A binder for this site had to deal with several kinds of chemistry at once. The surface was built from strands and their adjoining loops, where hydrophobic side chains lay close to acidic and basic ones and to exposed backbone groups. Covering the nonpolar parts without leaving the polar ones short of partners was the central problem.

The target was a [ribosomal protein bS18]-alanine N-acetyltransferase from Lachnospira, possibly just one domain of it, and the binder was a nanobody of 125 residues. All structures and outcomes described here were computed, with no laboratory measurement behind them.

The target sequence was: MNNIDIDILKEEDLDEVSRIEEETFSTPWSRDSFKDTIDNDNTLYLVAYKDGEVAGYAGLWQSLDEGEITNVAIDSRFRRLGIAYKLMNILEEKGHERGINAFFLEVRESNDKAIKLYEKLGFKHLGKRKNFYEKPREDALIMSKIINNDNN

The starting nanobody was: DVQLVESGGGSVQAGGSLRLSCAASGKDLIVYDVGWFRQAPGKEREGVAAGRFFTGKTYYADSVKGRFTVSLDNAENTVYLQMNSLKPEDTALYYCAARDFGARLSIDPEEYDYWGQGTQVTVSS

Here is the predicted structure of the unmutated complex.
């Protein structure tokens, strides 16, 4: 299970990324929404491949030195192979290379698996935004990670 | 939504100091941009200061730079505006307001969604 390649989202990936998005989320991004990130200097989107197949993706929007992580999804066929963890590590590394020093994300408060993954990656609970999600209505947990080594 | 409550206003002589508080219930202020705004009689509401506290970023109107400081006490879920070297021109009704994080920190009142009711500051010469 060690042939996982990760690279920048490309146009040839859009059909498979869109399929995974539609199978994963109740309010999925469109294919065109993913296409628009390819030419957008304020975004960073990565795709994971397992044996040449699209297995998952993760991305962020950058504003100055801050990054909002917006999508993390793994194809159901490729779960439990550590791909989300690897995607997130590389996303953070590449984001930091572009000048991001603070990452944040929103996650459904009920999504225990995602929260545990983010905690393992060093994200911390920052606070909550009430009724942030719809379908179903749910609070968001806001999590953040600051990369600058100010821990003296 | 009126879950923000300002306090700490009052009367002070020019050169004096006041600390305003903006307390929230039902909202964790650390996950919002929080701003201070003011409106003097007969004038438009104007931005004074704003903070994005999890990164430590702040932004100030030129008229208050070096005199005012915005901060968060996360344990008390309260944002403060420390106002030093007060001038009669600082006399106004002061408001706190909050919004979801924007692309950049802003003191434009039109960009803020949740508002308090205000606390009066009066600076006499």
């Amino acid at each position: 299970m060690n042939n996982i390649d990760i690279d920048i989202l490309k146009e040839e990936d859009l059909d498979e990324v869109s399929r995974i998005e539609e199978e994963t989320f109740s309010t999925p991004w469109s294919r065109d929404s993913f296409k628009d990130t390819i030419d957008n200097d304020n975004t960073l989107y990565l795709v994971a491949y397992k044996d040449g197949e699209v297995a998952g993706y993760a991305g962020l929007w950058q504003s100055l030195d801050e990054g909002e992580i917006t999508n993390v999804a793994i194809d159901s066929r490729f779960r439990r192979l550590g791909i989300a963890y690897k995607l997130m590590n590389i996303l953070e590394e590449k984001g930091h290379e572009r000048g991001i020093n603070a990452f944040f994300l929103e996650v459904r408060e009920s999504n225990d698996k995602a929260i545990k993954l983010y905690e393992k990656l060093g994200f911390k609970h920052l606070g909550k935004r009430k009724n942030f999600y719809e379908k179903p209505r749910e609070d968001a947990l806001i999590m953040s990670k600051i990369i600058n080594n100010d821990n003296n | 939504d009126v879950q923000l409550v300002e306090s700490g206003g009052g009367s002070v002589q020019a050169g004096g100091s006041l600390r305003l508080s903006c307390a929230a219930s039902g909202k964790d202020l650390i996950v919002y941009d929080v701003g201070w705004f003011r409106q003097a009689p007969g004038k438009e509401r104007e931005g004074v200061a704003a903070g994005r506290f999890f990164t430590g970023k702040t932004y100030y109107a030129d008229s208050v730079k070096g005199r005012f400081t915005v901060s968060l006490d996360n344990a008390e879920n309260t944002v403060y505006l420390q106002m030093n070297s007060l001038k009669p021109e600082d006399t106004a009704l002061y408001y706190c307001a909050a919004r979801d994080f924007g692309a950049r920190l802003s003191i434009d009142p039109e960009e803020y969604d949740y508002w308090g009711q205000g606390t009066q500051v009066t600076v006499s010469s």

Residues were numbered sequentially along each chain, without an antibody numbering scheme. In the starting model, the binder's CDR1 lay along the target strand from Leu126 to Arg129. CDR2 faced the target's acidic Asp65 and Glu66 and the neighbouring Phe104, Leu126 and Ser144, while CDR3 reached the target's Ser63, Phe104 and Arg129. Each mutant was made from the best design so far, called the incumbent, and compared with it.

With R104L in CDR3, the complex was predicted to be far more stable. The binder's Arg104 had only grazed the target's Ser63, whereas leucine packed against Leu64 in the adjoining target loop. The likely explanation was that a compact hydrocarbon side chain suited this nonpolar neighbour better than a long, charged one, which is costly to take out of water. Elsewhere, the binder's Lys27 gained a hydrogen bond to the backbone of the target's Lys130. This mutant became the incumbent.

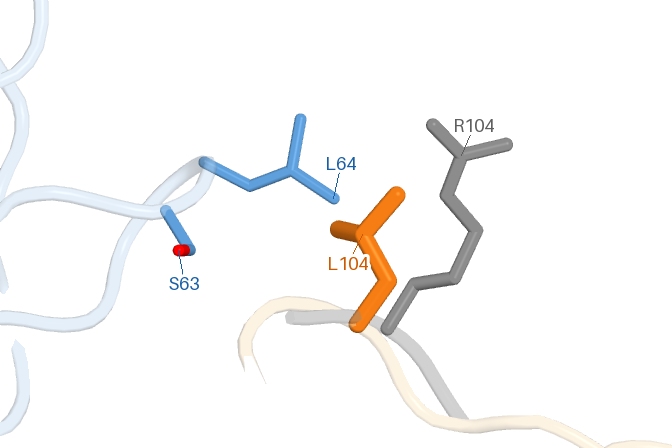
R104L is shown near the target's Ser63 and Leu64, with the old side chain in gray, the new one in orange and target residues in blue. Dashes in these pictures mark polar contacts in a single prediction; the text goes by what most predictions agree on, which may be fewer bonds.

The predicted effect of T55S on binding was neutral. In the incumbent's model, Thr55 of CDR2 only brushed the target's Glu66 and Ala102, although it had been hydrogen-bonded to Glu66 in the starting design. Serine, which keeps the hydroxyl and lacks the methyl group, made that hydrogen bond, while the binder's Lys27 lost both its bond to and its packing against the target's Lys130. The methyl group appeared to be dispensable, but with no net gain the incumbent stayed.

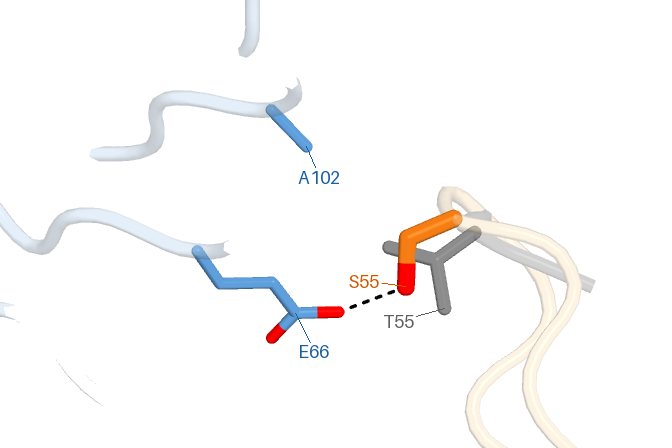
T55S is shown with the target's Glu66 and Ala102.

Against the target, the D28W mutant was predicted to perform far worse than the incumbent. Asp28 of CDR1 had rested on the target's Gly127 and formed a hydrogen bond to the backbone of Lys128. The tryptophan mutant could not be placed on the target with confidence, so its contacts were unknown. A small polar residue can approach a strand closely enough to bond with its backbone, and a bulky indole probably could neither fit that space nor replace the bond.

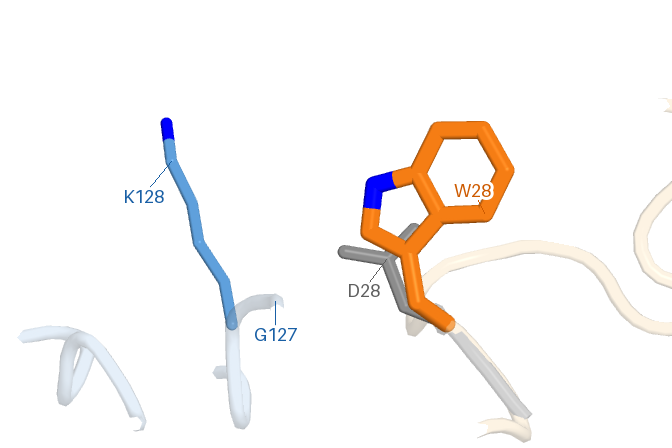
D28W, laid onto the earlier design's pose, is shown with the target's Gly127 and Lys128.

It seemed that I30V left predicted affinity about where it was. Ile30 of CDR1 packed against the target's Leu126, and valine, also branched and nonpolar but one carbon smaller, did the same. The extra carbon apparently contributed little. The binder's Lys27 again lost its hydrogen bond to the target's Lys130 backbone, with no evident penalty. The incumbent kept its isoleucine.

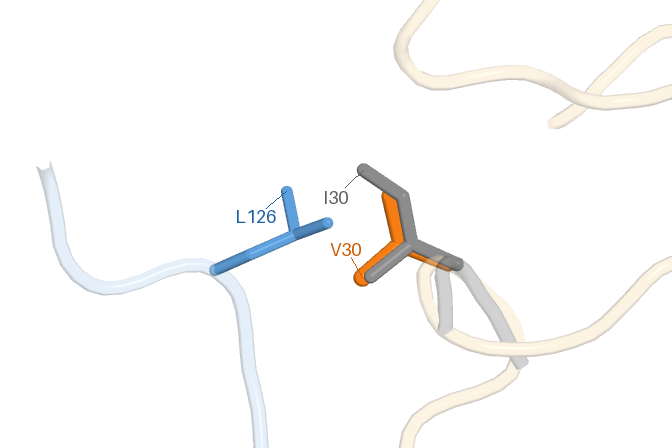
I30V is shown with the target's Leu126.

Once the binder acquired G26D, the modelled complex was more stable. Position 26 in CDR1 made only glancing contact with the target's Lys130, whether it held glycine or aspartate, and the hydrogen bond from the binder's Lys27 to that residue's backbone was lost. The contacts therefore did not explain the gain. A negative charge might have been welcome near this basic stretch of the target, or replacing glycine might have made the loop less flexible, but both ideas were conjecture. The mutation was carried forward, making G26D+R104L the incumbent.

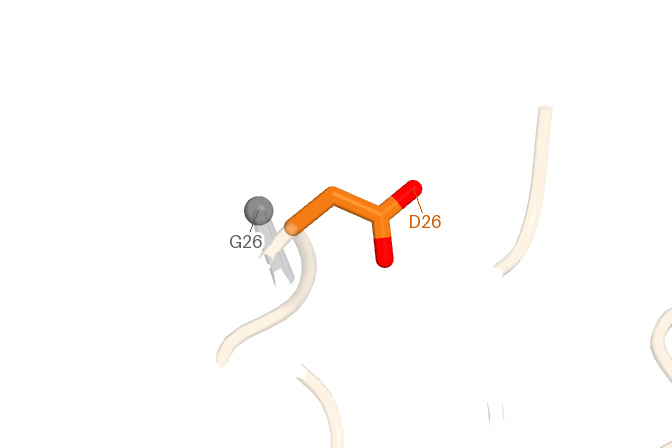
G26D is shown with no target residue close enough to be drawn.

Judged against this incumbent, F101E brought a large reduction in predicted binding. Phe101 of CDR3 had packed against the target's Phe104, one aromatic side chain upon another. With glutamate, no reliable arrangement of the complex emerged. The mutation removed a broad nonpolar surface and offered the target's ring a carboxylate that prefers water, which plausibly accounted for the loss.

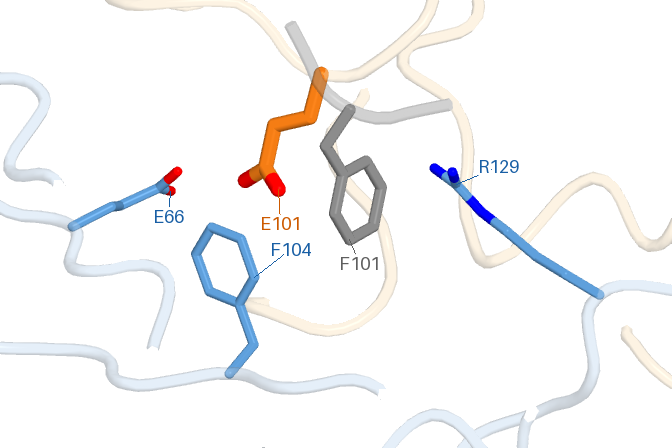
F101E is shown with the target's Glu66, Phe104 and Arg129.

The K57E mutant fared far worse than the incumbent in the prediction. Lys57 of CDR2 had formed salt bridges with the target's Asp65 and Glu66, and the mutant gave no dependable model of the complex. Reversing the charge probably cost twice, since it removed the attraction to the acidic pair and put repulsion in its place.

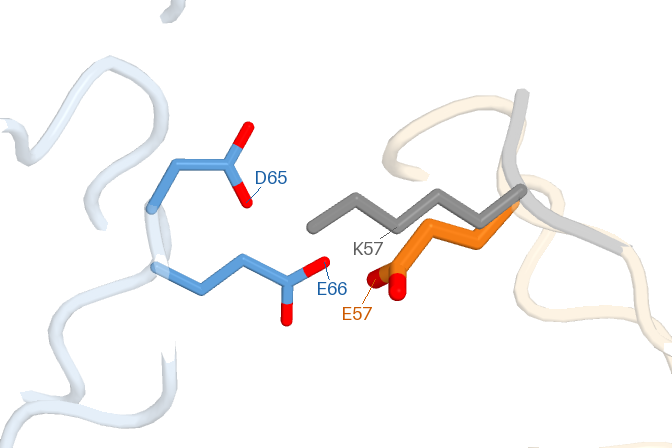
K57E, laid onto the earlier design's pose, is shown with the target's Asp65 and Glu66.

V31P appeared to leave predicted affinity much lower. Val31 of CDR1 had nestled against the target's Leu126, Gly127 and Ile142, and its backbone was hydrogen-bonded to Arg129. How the proline mutant would sit was uncertain. Proline is nonpolar, but its ring restricts the backbone and leaves no amide hydrogen to donate, so it could have disturbed both the packing and the geometry of the hydrogen bond.

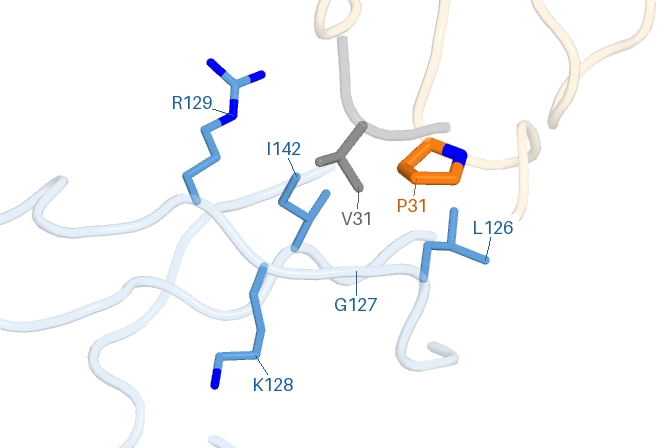
V31P is shown with the target's Leu126, Gly127, Lys128, Arg129 and Ile142.

With K57R, the complex was expected to be about as stable as before. Arginine preserved the salt bridges that the binder's Lys57 had made to the target's Asp65 and Glu66, and it added packing against Leu64. Meanwhile the binder's Phe54 lost its contact with the target's Ile146, which may have offset that addition. Taken with K57E, this suggested that the positive charge mattered more than which side chain carried it. Lysine was retained.

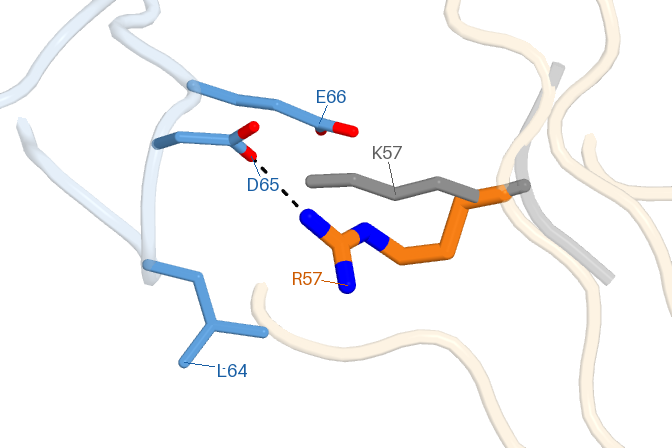
K57R is shown with the target's Leu64, Asp65 and Glu66.

The computed effect of V31Y was a steep drop in binding. Tyrosine could in principle have kept the backbone hydrogen bond that the binder's Val31 made to the target's Arg129, yet the mutant found no convincing position on the target. Its ring was probably too large for the space that valine filled against the target's Leu126, Gly127 and Ile142. Extra nonpolar surface helps only where there is room for it.

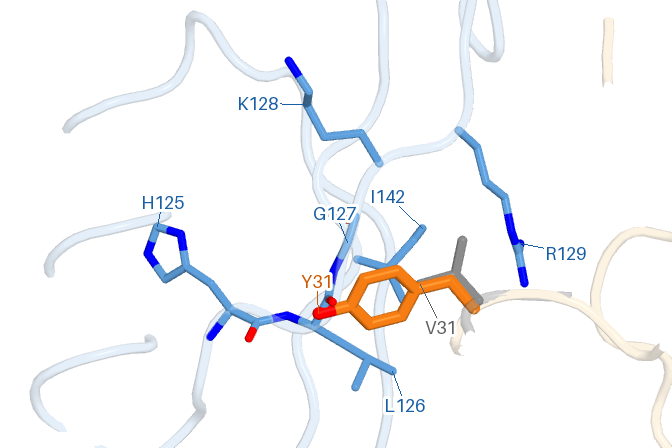
V31Y, laid onto the earlier design's pose, is shown with the target's His125 through Arg129 and Ile142.

Against the target, F101M was predicted to do far worse than the incumbent. Methionine still packed against the target's Phe104, as the binder's Phe101 had, so the contacts alone did not account for the drop. Considered alongside F101E, the result suggested that being hydrophobic was not enough here. A flat, rigid ring may have matched the target's phenylalanine in a way that a thin, flexible chain could not.

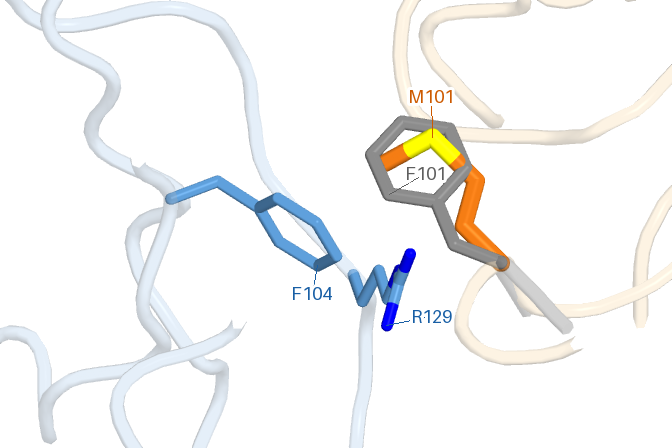
F101M is shown with the target's Phe104 and Arg129.

Y32D seemed to lower predicted affinity greatly. Tyr32 of CDR1 had lain against the target's Arg129, and the aspartate mutant yielded no trustworthy placement. An acid might look like a natural partner for arginine, but aspartate is short and cannot supply the broad face that an aromatic ring presents to an arginine side chain. Losing that face was the likely cause, perhaps compounded by the acidic Asp100 of the binder already lying against the same arginine.

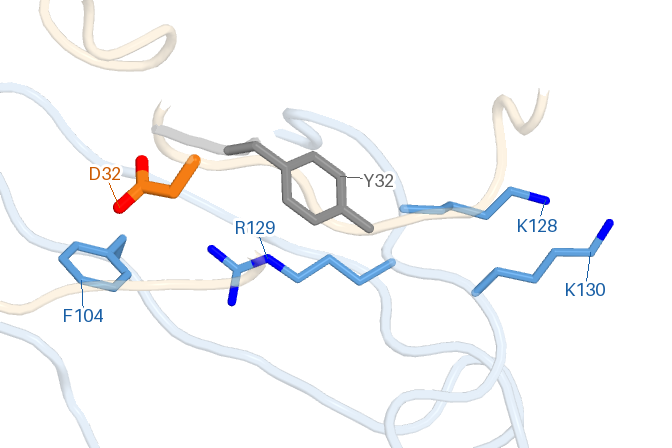
Y32D, laid onto the earlier design's pose, is shown with the target's Phe104, Lys128, Arg129 and Lys130.

When the binder took on V31Q, the complex was predicted to be much less stable. The binder's Val31 had fitted against the target's Leu126, Gly127 and Ile142, but with glutamine the binding arrangement was left unresolved. This side chain is longer than valine and ends in a polar amide, a poor match for those neighbours. Since proline, tyrosine and glutamine all lost heavily, the position appeared to need a small nonpolar side chain together with a backbone free to hydrogen-bond to the target's Arg129.

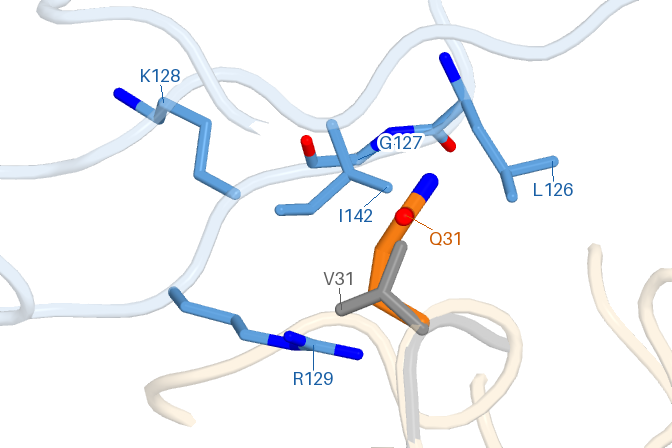
V31Q, laid onto the earlier design's pose, is shown with the target's Leu126, Gly127, Lys128, Arg129 and Ile142.

The effect of I30K, judged against the incumbent, was a reduction in predicted binding. Lysine still packed against the target's Leu126, as the binder's Ile30 had, so no lost contact explained the decline. Because valine had been tolerated, a reasonable inference was that the position preferred a branched nonpolar residue. A positive charge may also have been unwelcome near the target's Lys128, Arg129 and Lys130.

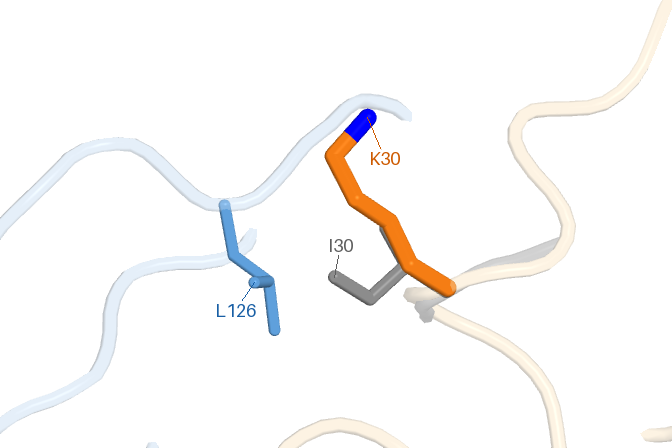
I30K is shown with the target's Leu126.

The L104E mutant was predicted to perform worse than the incumbent. The binder's Leu104 had packed against the target's Leu64, whereas glutamate merely skimmed Ser63, much as the original arginine had. Residues of either charge had thus missed the contact that leucine made, which supported the view that this position benefited from nonpolar packing. Leucine remained.

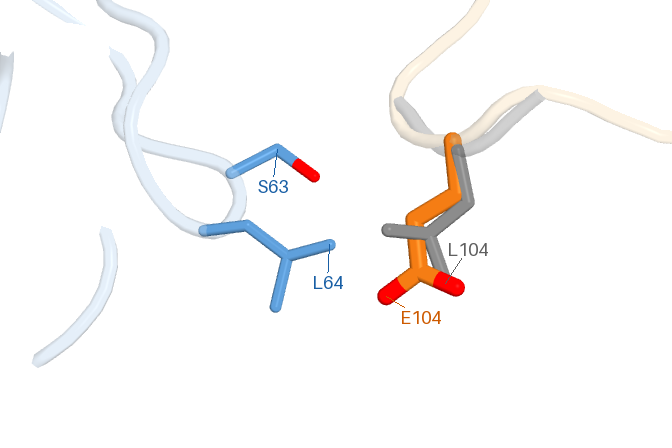
L104E is shown with the target's Ser63 and Leu64.

The best design overall was G26D+R104L, predicted to bind far better than the starting nanobody, although its modelled interface carried only moderate confidence. Besides the packing of its Leu104 on the target's Leu64, it had gained a salt bridge from its Asp100 to the target's Arg129 and a contact from its Phe54 to the target's Ile146.

Its sequence was: DVQLVESGGGSVQAGGSLRLSCAASDKDLIVYDVGWFRQAPGKEREGVAAGRFFTGKTYYADSVKGRFTVSLDNAENTVYLQMNSLKPEDTALYYCAARDFGALLSIDPEEYDYWGQGTQVTVSS

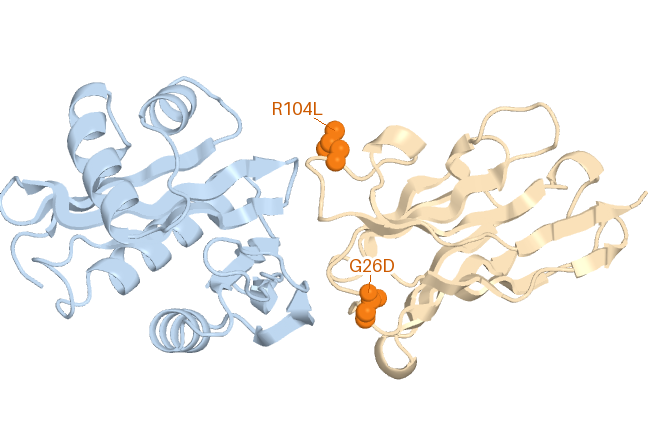
The whole final complex is shown with the target in pale blue, the binder in pale orange and the side chains that differ from the start as orange spheres.

Taken together, the predictions favored a binder whose CDR1 fitted closely along the target strand from Leu126 to Arg129. That meant a small hydrogen-bonding residue such as aspartate at binder position 28, isoleucine or valine at 30, valine at 31 and an aromatic ring at 32, with aspartate at 26 helping for reasons that remained unclear. In CDR2 they favored lysine or arginine at 57, facing the target's Asp65 and Glu66, and accepted threonine or serine at 55. In CDR3 they favored phenylalanine at 101 against the target's Phe104, and leucine at 104 against the target's Leu64. The binder's Arg52, Phe54, Asp100 and Ala103 also made contacts, but their preferences went untested. The changes to avoid, according to the predictions, were bulk at 28 or 31, proline or a polar side chain at 31, loss of the ring at 32 or 101, an acid at 57, and charged residues at the nonpolar contacts made by 30 and 104.